# Tuning a nanobody against a DUF5348 protein

The starting design is a 120-residue nanobody modelled against a DUF5348 domain-containing protein from Eubacteriales.

Target sequence: MKIGFLQKREDGRFELQDENGNYITYFTSGEPIEIFVEGYGWVTGRVEYSDNYGGYYFYNSEGRHRSLYNGIKARCN

Starting nanobody: EVQLVESGGGLVQAGGSLRLSCAASGFISSFAVMTWYRQAPGKEREWVAAIEGSGSAYYADSVKGRFTISRDNSKNTVYLQMNSLKPEDTAVYYCNVDDFRVPGSSGNYWGQGTQVTVSS

The predicted pose of the binder on its target:
């Protein structure tokens, strides 16, 4: 399980960085991700693309949508 | 049913300031994430800023140091203070709320938008 913080690239995709800012991996449409939601905990879902979010966002099987932005704590396998 | 209403947009000269408000008509939990987006004609929608229930705020690089997001949970309202405005800031500004504590999985809401026009 890789854990880090999201950072948006110039191409609009998010990458996962460690606490020192070192690259770990990146995400594109359909790839699984877990994000830490304040007051709720870790939530499983995937990265998807939508014009409504101006790019990549979080979506899951419960139908939840979430903005993605720099500094979100995330993890993946 | 929750409705989001943005207000505070208008026409302003470059270098000026505006304060946008986004008020929710119903209950929003204190843990909801509130976000501003903007969209200029013919362009993709762009994330601008987000504020978490703790008050932690996040900004797009293009607005850092000029815009400040804040929230008043007692009024179910998020604000965007926009200073040192540039013509490139011209857009419709949209409010978005993601409230993971809302039962039934649909705690995501969008407002109708408010127009900001910055003349040079």
């Amino acid at each position: 399980m890789k854990i880090g913080f999201l950072q948006k690239r110039e191409d609009g995709r998010f990458e996962l960085q460690d606490e020192n800012g070192n690259y770990i991996t990146y995400f594109t449409s359909g790839e699984p991700i877990e994000i830490f939601v304040e007051g709720y905990g870790w939530v499983t879902g995937r990265v998807e693309y939508s014009d409504n979010y101006g790019g990549y966002y979080f979506y899951n099987s419960e139908g939840r949508h979430r903005s993605l932005y720099n500094g979100i704590k995330a993890r993946c396998n | 049913e929750v409705q989001l209403v943005e207000s505070g947009g208008g026409l302003v000269q470059a270098g000026g300031s505006l304060r946008l408000s986004c008020a929710a008509s119903g209950f929003i939990s204190s843990f909801a994430v509130m976000t501003w987006y903007r969209q200029a004609p013919g362009k993709e929608r762009e994330w601008v800023a987000a504020i978490e229930g703790s008050g932690s705020a996040y900004y797009a690089d293009s607005v850092k140091g000029r815009f400040t997001i804040s929230r008043d949970n007692s009024k179910n309202t998020v604000y965007l203070q926009m200073n040192s405005l540039k013509p490139e800031d011209t857009a419709v500004y949209y409010c978005n709320v993601d409230d993971f504590r809302v039962p039934g999985s649909s705690g995501n809401y969008w407002g109708q938008g408010t127009q900001v026009t910055v003349s040079s």

Numbering runs sequentially along each chain, with no antibody scheme. Every structure and every effect on binding here comes from computation, not experiment.

The binder's CDR3 lies along target residues Arg64 to Ser67, with binder Phe100 resting among target Val37, Tyr40, Val43, Arg64 and Arg66. Binder Val33, Trp47, Ala50 and Tyr58 gather around target Tyr69. CDR2 reaches target Glu38, while the framework meets target Asn52 and Tyr53.

Each round makes substitutions in the incumbent, the best design so far, and is judged against it.

## Round 1: Asn96Ile

Asn96, in CDR3, hydrogen-bonds to target Ser67. When Asn96Ile is applied, contact with the target is predicted to weaken. Isoleucine leans on target Tyr53, but its hydrocarbon side chain cannot supply the bond to the serine, which probably matters more.

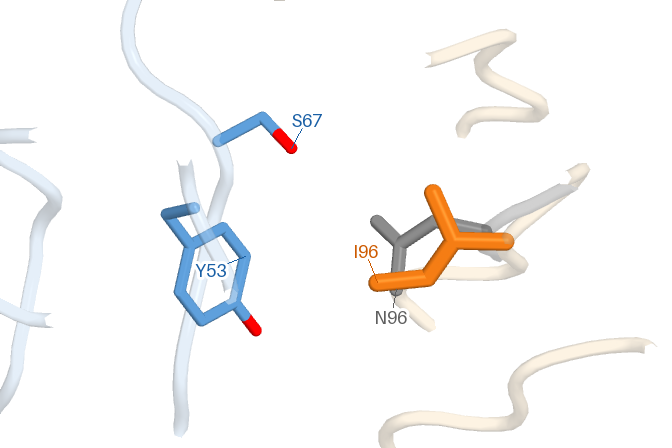
Asn96Ile beside target Tyr53 and Ser67, with the old side chain in gray, the new one in orange and target residues in blue. Dashes in these pictures mark polar contacts in a single prediction; the text follows the consensus of the predictions, so the two can differ.

## Round 2: Asp98Leu and Phe100Ile

In CDR3, Asp98 touches target Arg66 and bonds to the backbone of Ser67, while Phe100 sits among target Val37, Tyr40, Val43, Arg64 and Arg66. The computed outcome is a greatly destabilized complex. No reliable binding arrangement emerges, so the cost of losing the carboxylate cannot be separated from that of losing the ring.

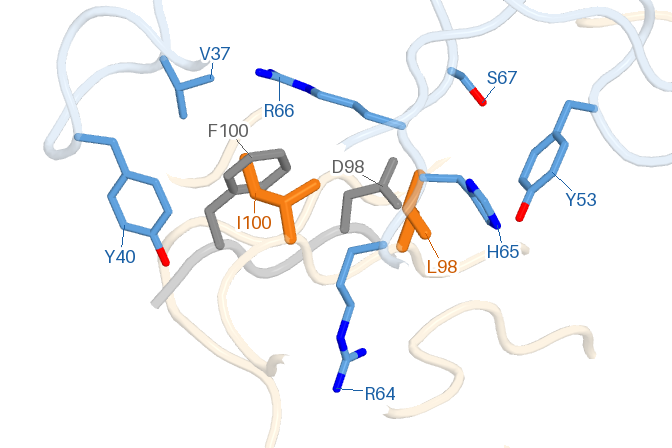
Asp98Leu and Phe100Ile with target Val37, Tyr40, Tyr53 and Arg64 to Ser67.

## Round 3: Val33Tyr and Ser105Arg

Val33, in CDR1, nestles against target Arg66 and Tyr69, while Ser105 in CDR3 has no lasting contact. This variant is likely a far looser binder than the incumbent, and its placement on the target is uncertain. Tyrosine may be too bulky here, or the arginine may disturb CDR3.

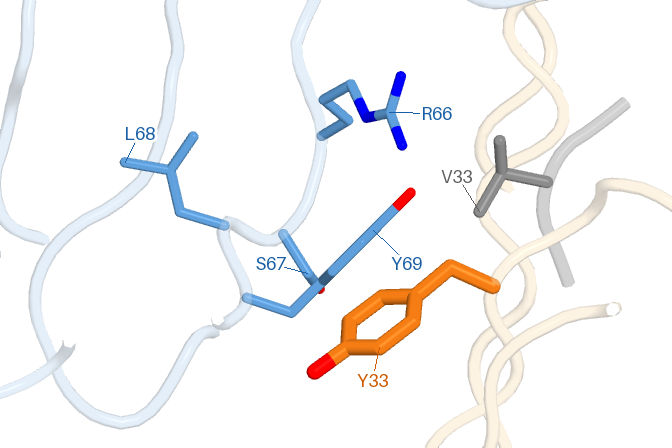
Val33Tyr with target Arg66, Ser67, Leu68 and Tyr69.

## Round 4: Ala50Gly and Asn96Thr

Ala50, in CDR2, touches target Tyr69, and Asn96 bonds to target Ser67. Should the binder carry both substitutions, its predicted affinity falls sharply. Neither new residue keeps a steady contact. Glycine lacks the methyl group that met the ring, and threonine may be too short to reach the serine.

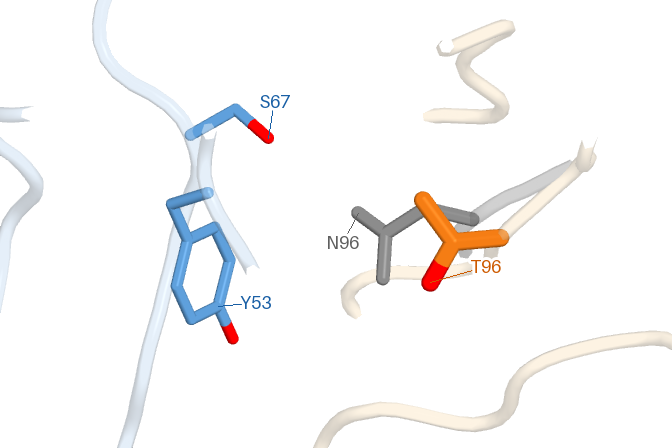
Asn96Thr near target Tyr53 and Ser67.

## Round 5: Val102Thr

Val102, in CDR3, only grazes target Arg64. With Val102Thr applied, contact with the target should strengthen, according to the model, and this design becomes the incumbent.

The backbones of binder Thr102 and Ser105 now hydrogen-bond to target Arg64, replacing a bond from the Phe100 backbone. Binder Asp98 gains a bond to target Tyr53 and contact with His65. Since the new bonds to the arginine come from the main chain, threonine's hydroxyl probably helps indirectly, by settling the loop's shape.

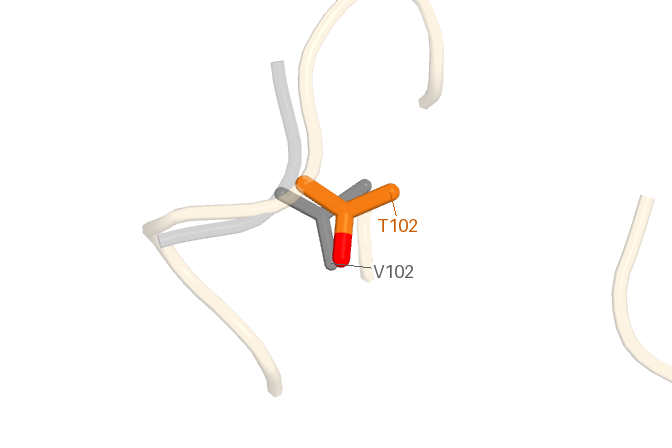
Val102Thr, with no target residue close enough to be drawn.

## Round 6: Phe31Tyr and Ser54Arg

Phe31, in CDR1, lies against target Glu38 and Gly39, and Ser54 in CDR2 bonds to that glutamate through both side chain and backbone. The pair is predicted to destabilize the complex.

Tyr31 meets target Gly39 and Tyr40, and its backbone bonds to Arg66. Arg54 keeps the backbone bond to target Glu38 but forms no salt bridge. Framework bonds to target Ser67 and Asn52 disappear, suggesting that the binder shifts unfavorably.

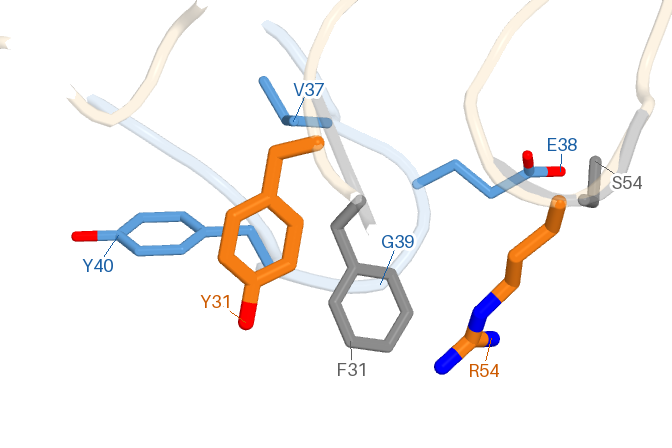
Phe31Tyr and Ser54Arg with target Val37, Glu38, Gly39 and Tyr40.

## Round 7: Val33Leu and Arg101Leu

Val33 contacts target Arg66 and Tyr69, while Arg101 in CDR3 bonds to the backbone of target Gly39. This variant is likely a tighter binder than the incumbent, and both substitutions are carried forward.

Leu33 keeps valine's partners and also reaches target Ser67, while Leu101 settles against target Tyr40. Binder Ser56 gains a bond to target Glu38 as CDR2's backbone bonds to it are lost. Better nonpolar packing plausibly explains the gain, though neither leucine can be credited alone.

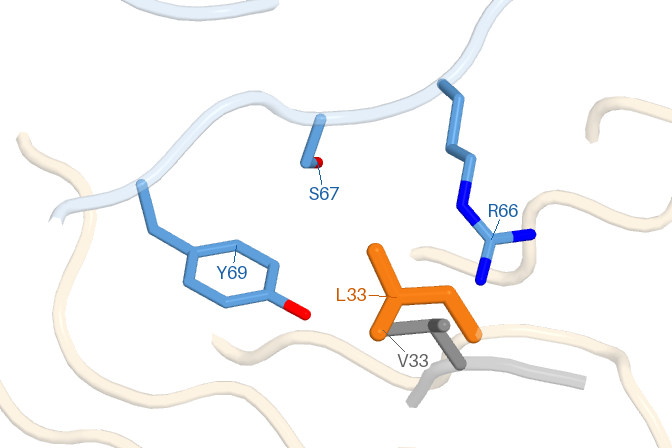
Val33Leu with target Arg66, Ser67 and Tyr69.

## Round 8: Tyr58Lys and Ser105Ala

Tyr58, in CDR2, rests on target Tyr69, and the Ser105 backbone bonds to target Arg64. Should the binder take both changes, its affinity is expected to plunge. The model finds no dependable way to seat it. Losing the ring-to-ring contact is a plausible cause, but alanine could also unsettle CDR3.

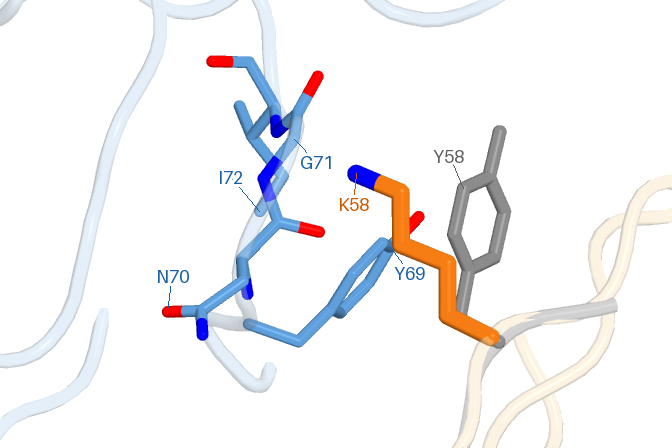
Tyr58Lys, laid onto the earlier design's pose, with target Tyr69, Asn70, Gly71 and Ile72.

## Round 9: Ser54Lys

Ser54 hydrogen-bonds to target Glu38. When Ser54Lys is applied, modelled binding stays about the same, and the incumbent remains. Lysine lies along target Glu38 and Gly39 without forming a salt bridge, apparently trading a hydrogen bond for packing of similar worth.

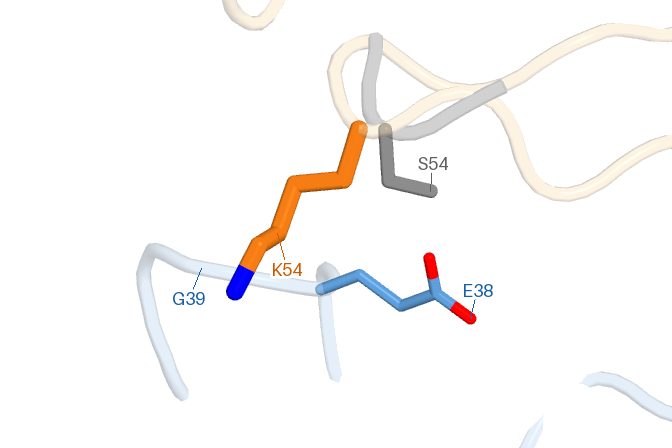
Ser54Lys beside target Glu38 and Gly39.

## Round 10: Phe31Leu and Leu33Val

Phe31 touches target Gly39, and Leu33 spans target Arg66, Ser67 and Tyr69. The predicted outcome is a less stable complex. Leu31 still meets the glycine, but Val33 falls short of the serine, and binder Asp98 loses a bond to that same residue. This fits a preference for leucine at 33, although position 31 may contribute.

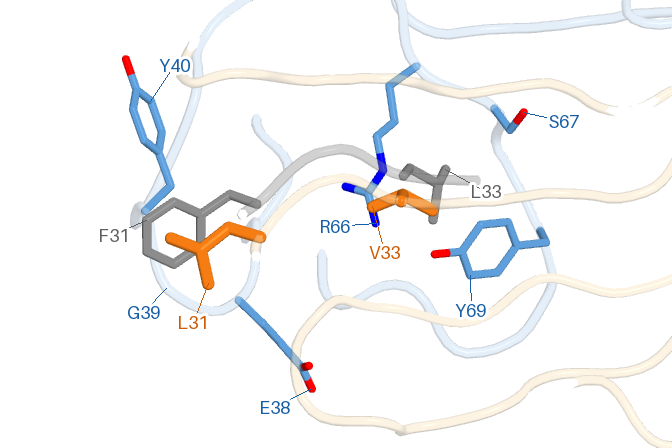
Phe31Leu and Leu33Val with target Glu38 to Tyr40, Arg66, Ser67 and Tyr69.

## Round 11: Asn96Thr and Phe100Tyr

Asn96 bonds to target Ser67, while Phe100 sits against target Val37, Val43, Arg64 and Arg66. The resulting binder is likely much looser than the incumbent.

Thr96 again makes no steady contact. Tyr100 keeps target Val43 and Arg64 but exchanges Val37 and Arg66 for target Phe58 and Asn60. Either the missing serine bond or the repositioned ring could be responsible.

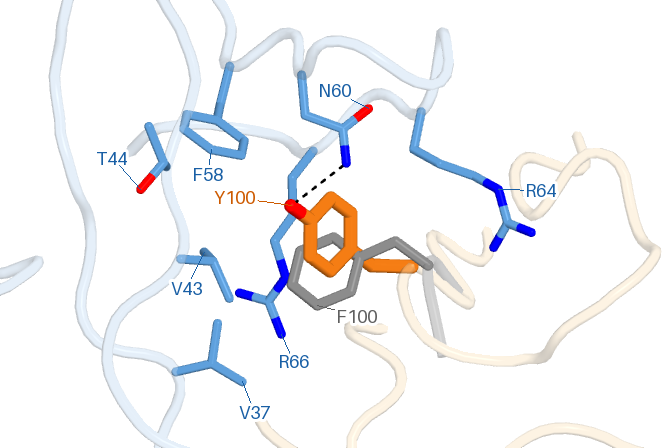
Phe100Tyr among target Val37, Val43, Phe58, Asn60, Arg64 and Arg66.

## Round 12: Leu101Ile and Pro103Leu

In CDR3, Leu101 lies on target Tyr40, and Pro103 just brushes target Arg64. If the binder carries both substitutions, its computed affinity falls. Ile101 only skims the tyrosine, and Leu103 gains nothing. Isoleucine's branch near the backbone may fit poorly, and removing proline may loosen the loop.

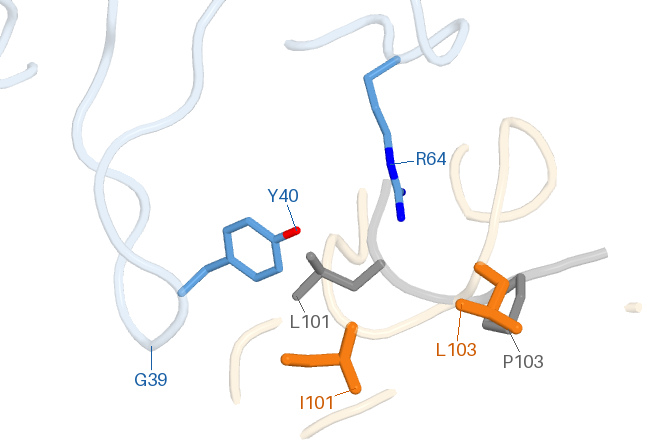
Leu101Ile and Pro103Leu near target Gly39, Tyr40 and Arg64.

## Round 13: Thr35Gln

Thr35, in CDR1, makes only glancing contact with target Ser67. With Thr35Gln in place, the model expects contact with the target to weaken. Glutamine does bond to the serine, but binder Leu33 and Tyr37 both lose hold of it, and Tyr37 also leaves target Tyr53. The longer side chain seems to displace useful neighbors.

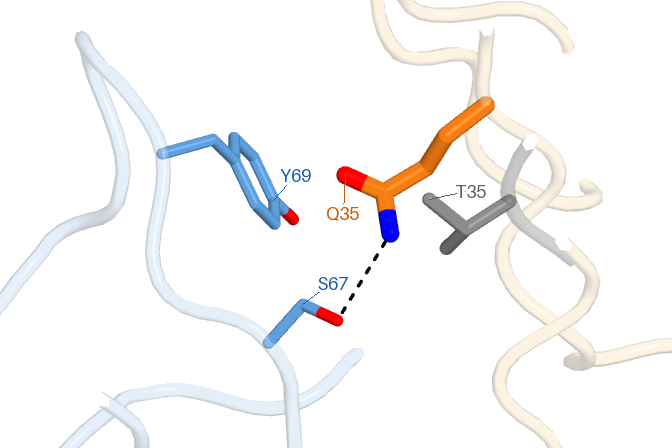
Thr35Gln with target Ser67 and Tyr69.

## Round 14: Tyr58Arg and Phe100Leu

Tyr58 contacts target Tyr69, and Phe100 contacts target Val37, Val43, Arg64 and Arg66. Together, these substitutions are predicted to destabilize the complex severely. Arg58 still lies against the tyrosine, while Leu100 keeps only target Val43 and Arg66. Leucine probably underfills this site, though either lost ring could matter.

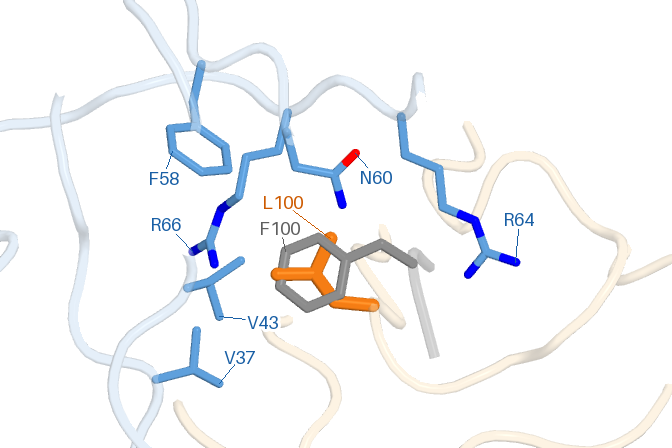
Phe100Leu among target Val37, Val43, Phe58, Asn60, Arg64 and Arg66.

## Round 15: Leu33Ala and Gly107Asp

Leu33 covers target Arg66, Ser67 and Tyr69, while Gly107 in CDR3 scarcely meets target Arg64. This binder is likely far looser than the incumbent.

Ala33 retains only target Arg66. Asp107 touches target Arg64 and bonds to the His65 backbone, but binder Leu101, Ser105 and Asn108 all lose contacts. A gap at 33 and a rearranged CDR3 are both plausible causes.

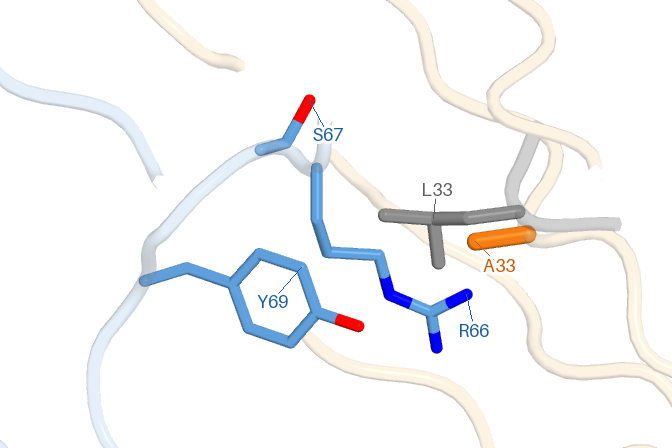
Leu33Ala with target Arg66, Ser67 and Tyr69.

## Round 16: Phe31Trp

Phe31 rests on target Gly39. Should the binder carry Phe31Trp, its predicted affinity holds roughly steady, so the incumbent stays. The larger ring also reaches target Glu38, while binder Leu33 slips off target Ser67. There appears to be room for extra bulk here, but little reward.

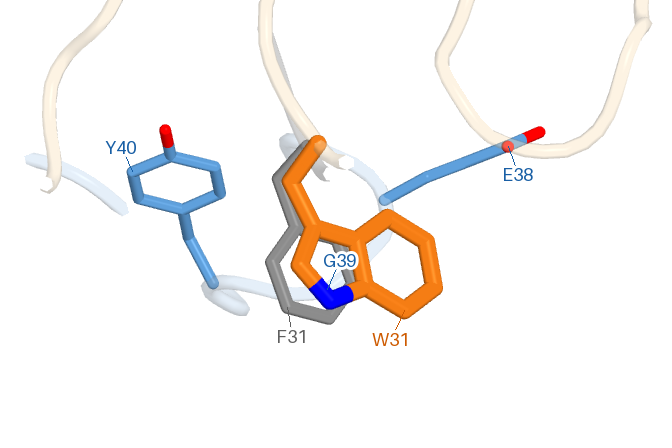
Phe31Trp with target Glu38, Gly39 and Tyr40.

## Round 17: Thr102Ile

The Thr102 backbone bonds to target Arg64. When Thr102Ile is applied, modelled contact with the target weakens. Like the original valine, isoleucine only grazes the arginine. Binder Asp99 loses its backbone bond to that residue too, and Asp98 loses a bond to target Ser67. All three residues tried at 102 are branched near the backbone, so threonine's polarity is the likely advantage.

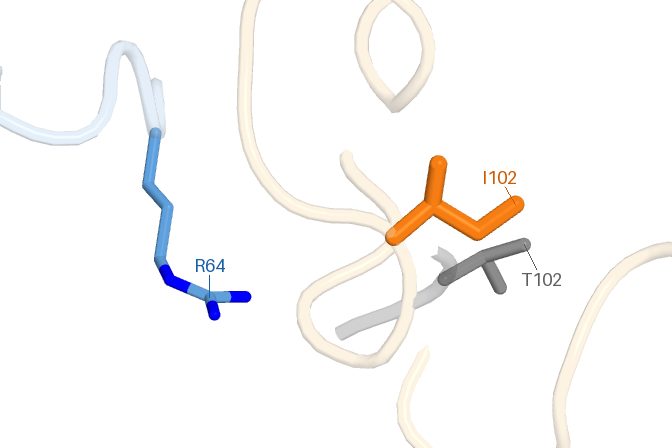
Thr102Ile near target Arg64.

## Round 18: Asp98Met

Asp98 hydrogen-bonds to target Tyr53 and Ser67 and lies against His65 and Arg66. The computed outcome of Asp98Met is a much less stable complex. Methionine keeps only the histidine contact, and framework contacts with target Tyr53 and Asn52 are lost as well. This polar spot seems to need a compact hydrogen-bond acceptor.

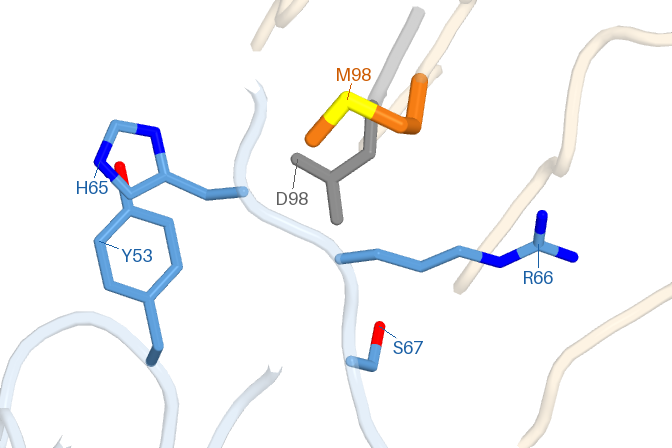
Asp98Met with target Tyr53, His65, Arg66 and Ser67.

## The best design

The best design comes from round 7 and carries Val33Leu, Arg101Leu and Val102Thr. It is predicted to bind far better than the start, with a confidently modelled interface.

Final nanobody: EVQLVESGGGLVQAGGSLRLSCAASGFISSFALMTWYRQAPGKEREWVAAIEGSGSAYYADSVKGRFTISRDNSKNTVYLQMNSLKPEDTAVYYCNVDDFLTPGSSGNYWGQGTQVTVSS

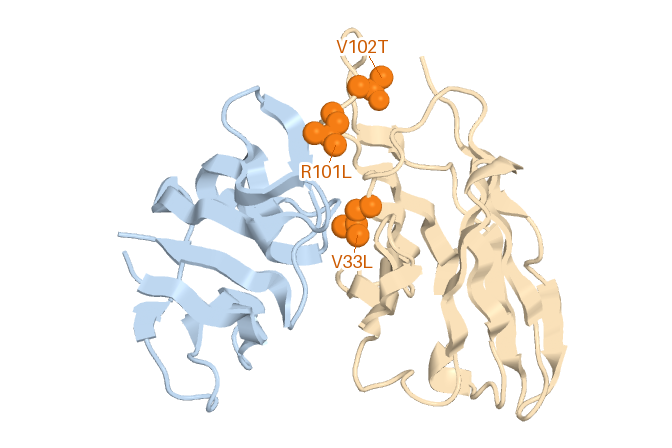
The whole final complex, with the target in pale blue, the binder in pale orange and side chains that differ from the start as orange spheres.

## What this target wants

The predictions favor a polar core around target Tyr53 and Ser67, served by binder Asp98 and Asn96 and supported by Tyr37. They also favor threonine at binder position 102, in a CDR3 whose backbone bonds to target Arg64. Avoid hydrophobic replacements at 96, 98 and 102, and avoid glutamine at 35, which appears to crowd the core.

Around that core, the predictions favor well-fitted packing: binder Leu33 against target Arg66, Ser67 and Tyr69, Leu101 on target Tyr40, and Phe100 between the target's valines and arginines. Binder Ala50 and Tyr58 are worth keeping against target Tyr69. These preferences are less certain, because each position was only changed alongside another.

The edge near target Glu38 and Gly39 looks more forgiving. Tryptophan at binder position 31 and lysine at 54 are each tolerated, but neither extra bulk nor an opposite charge improves predicted binding there.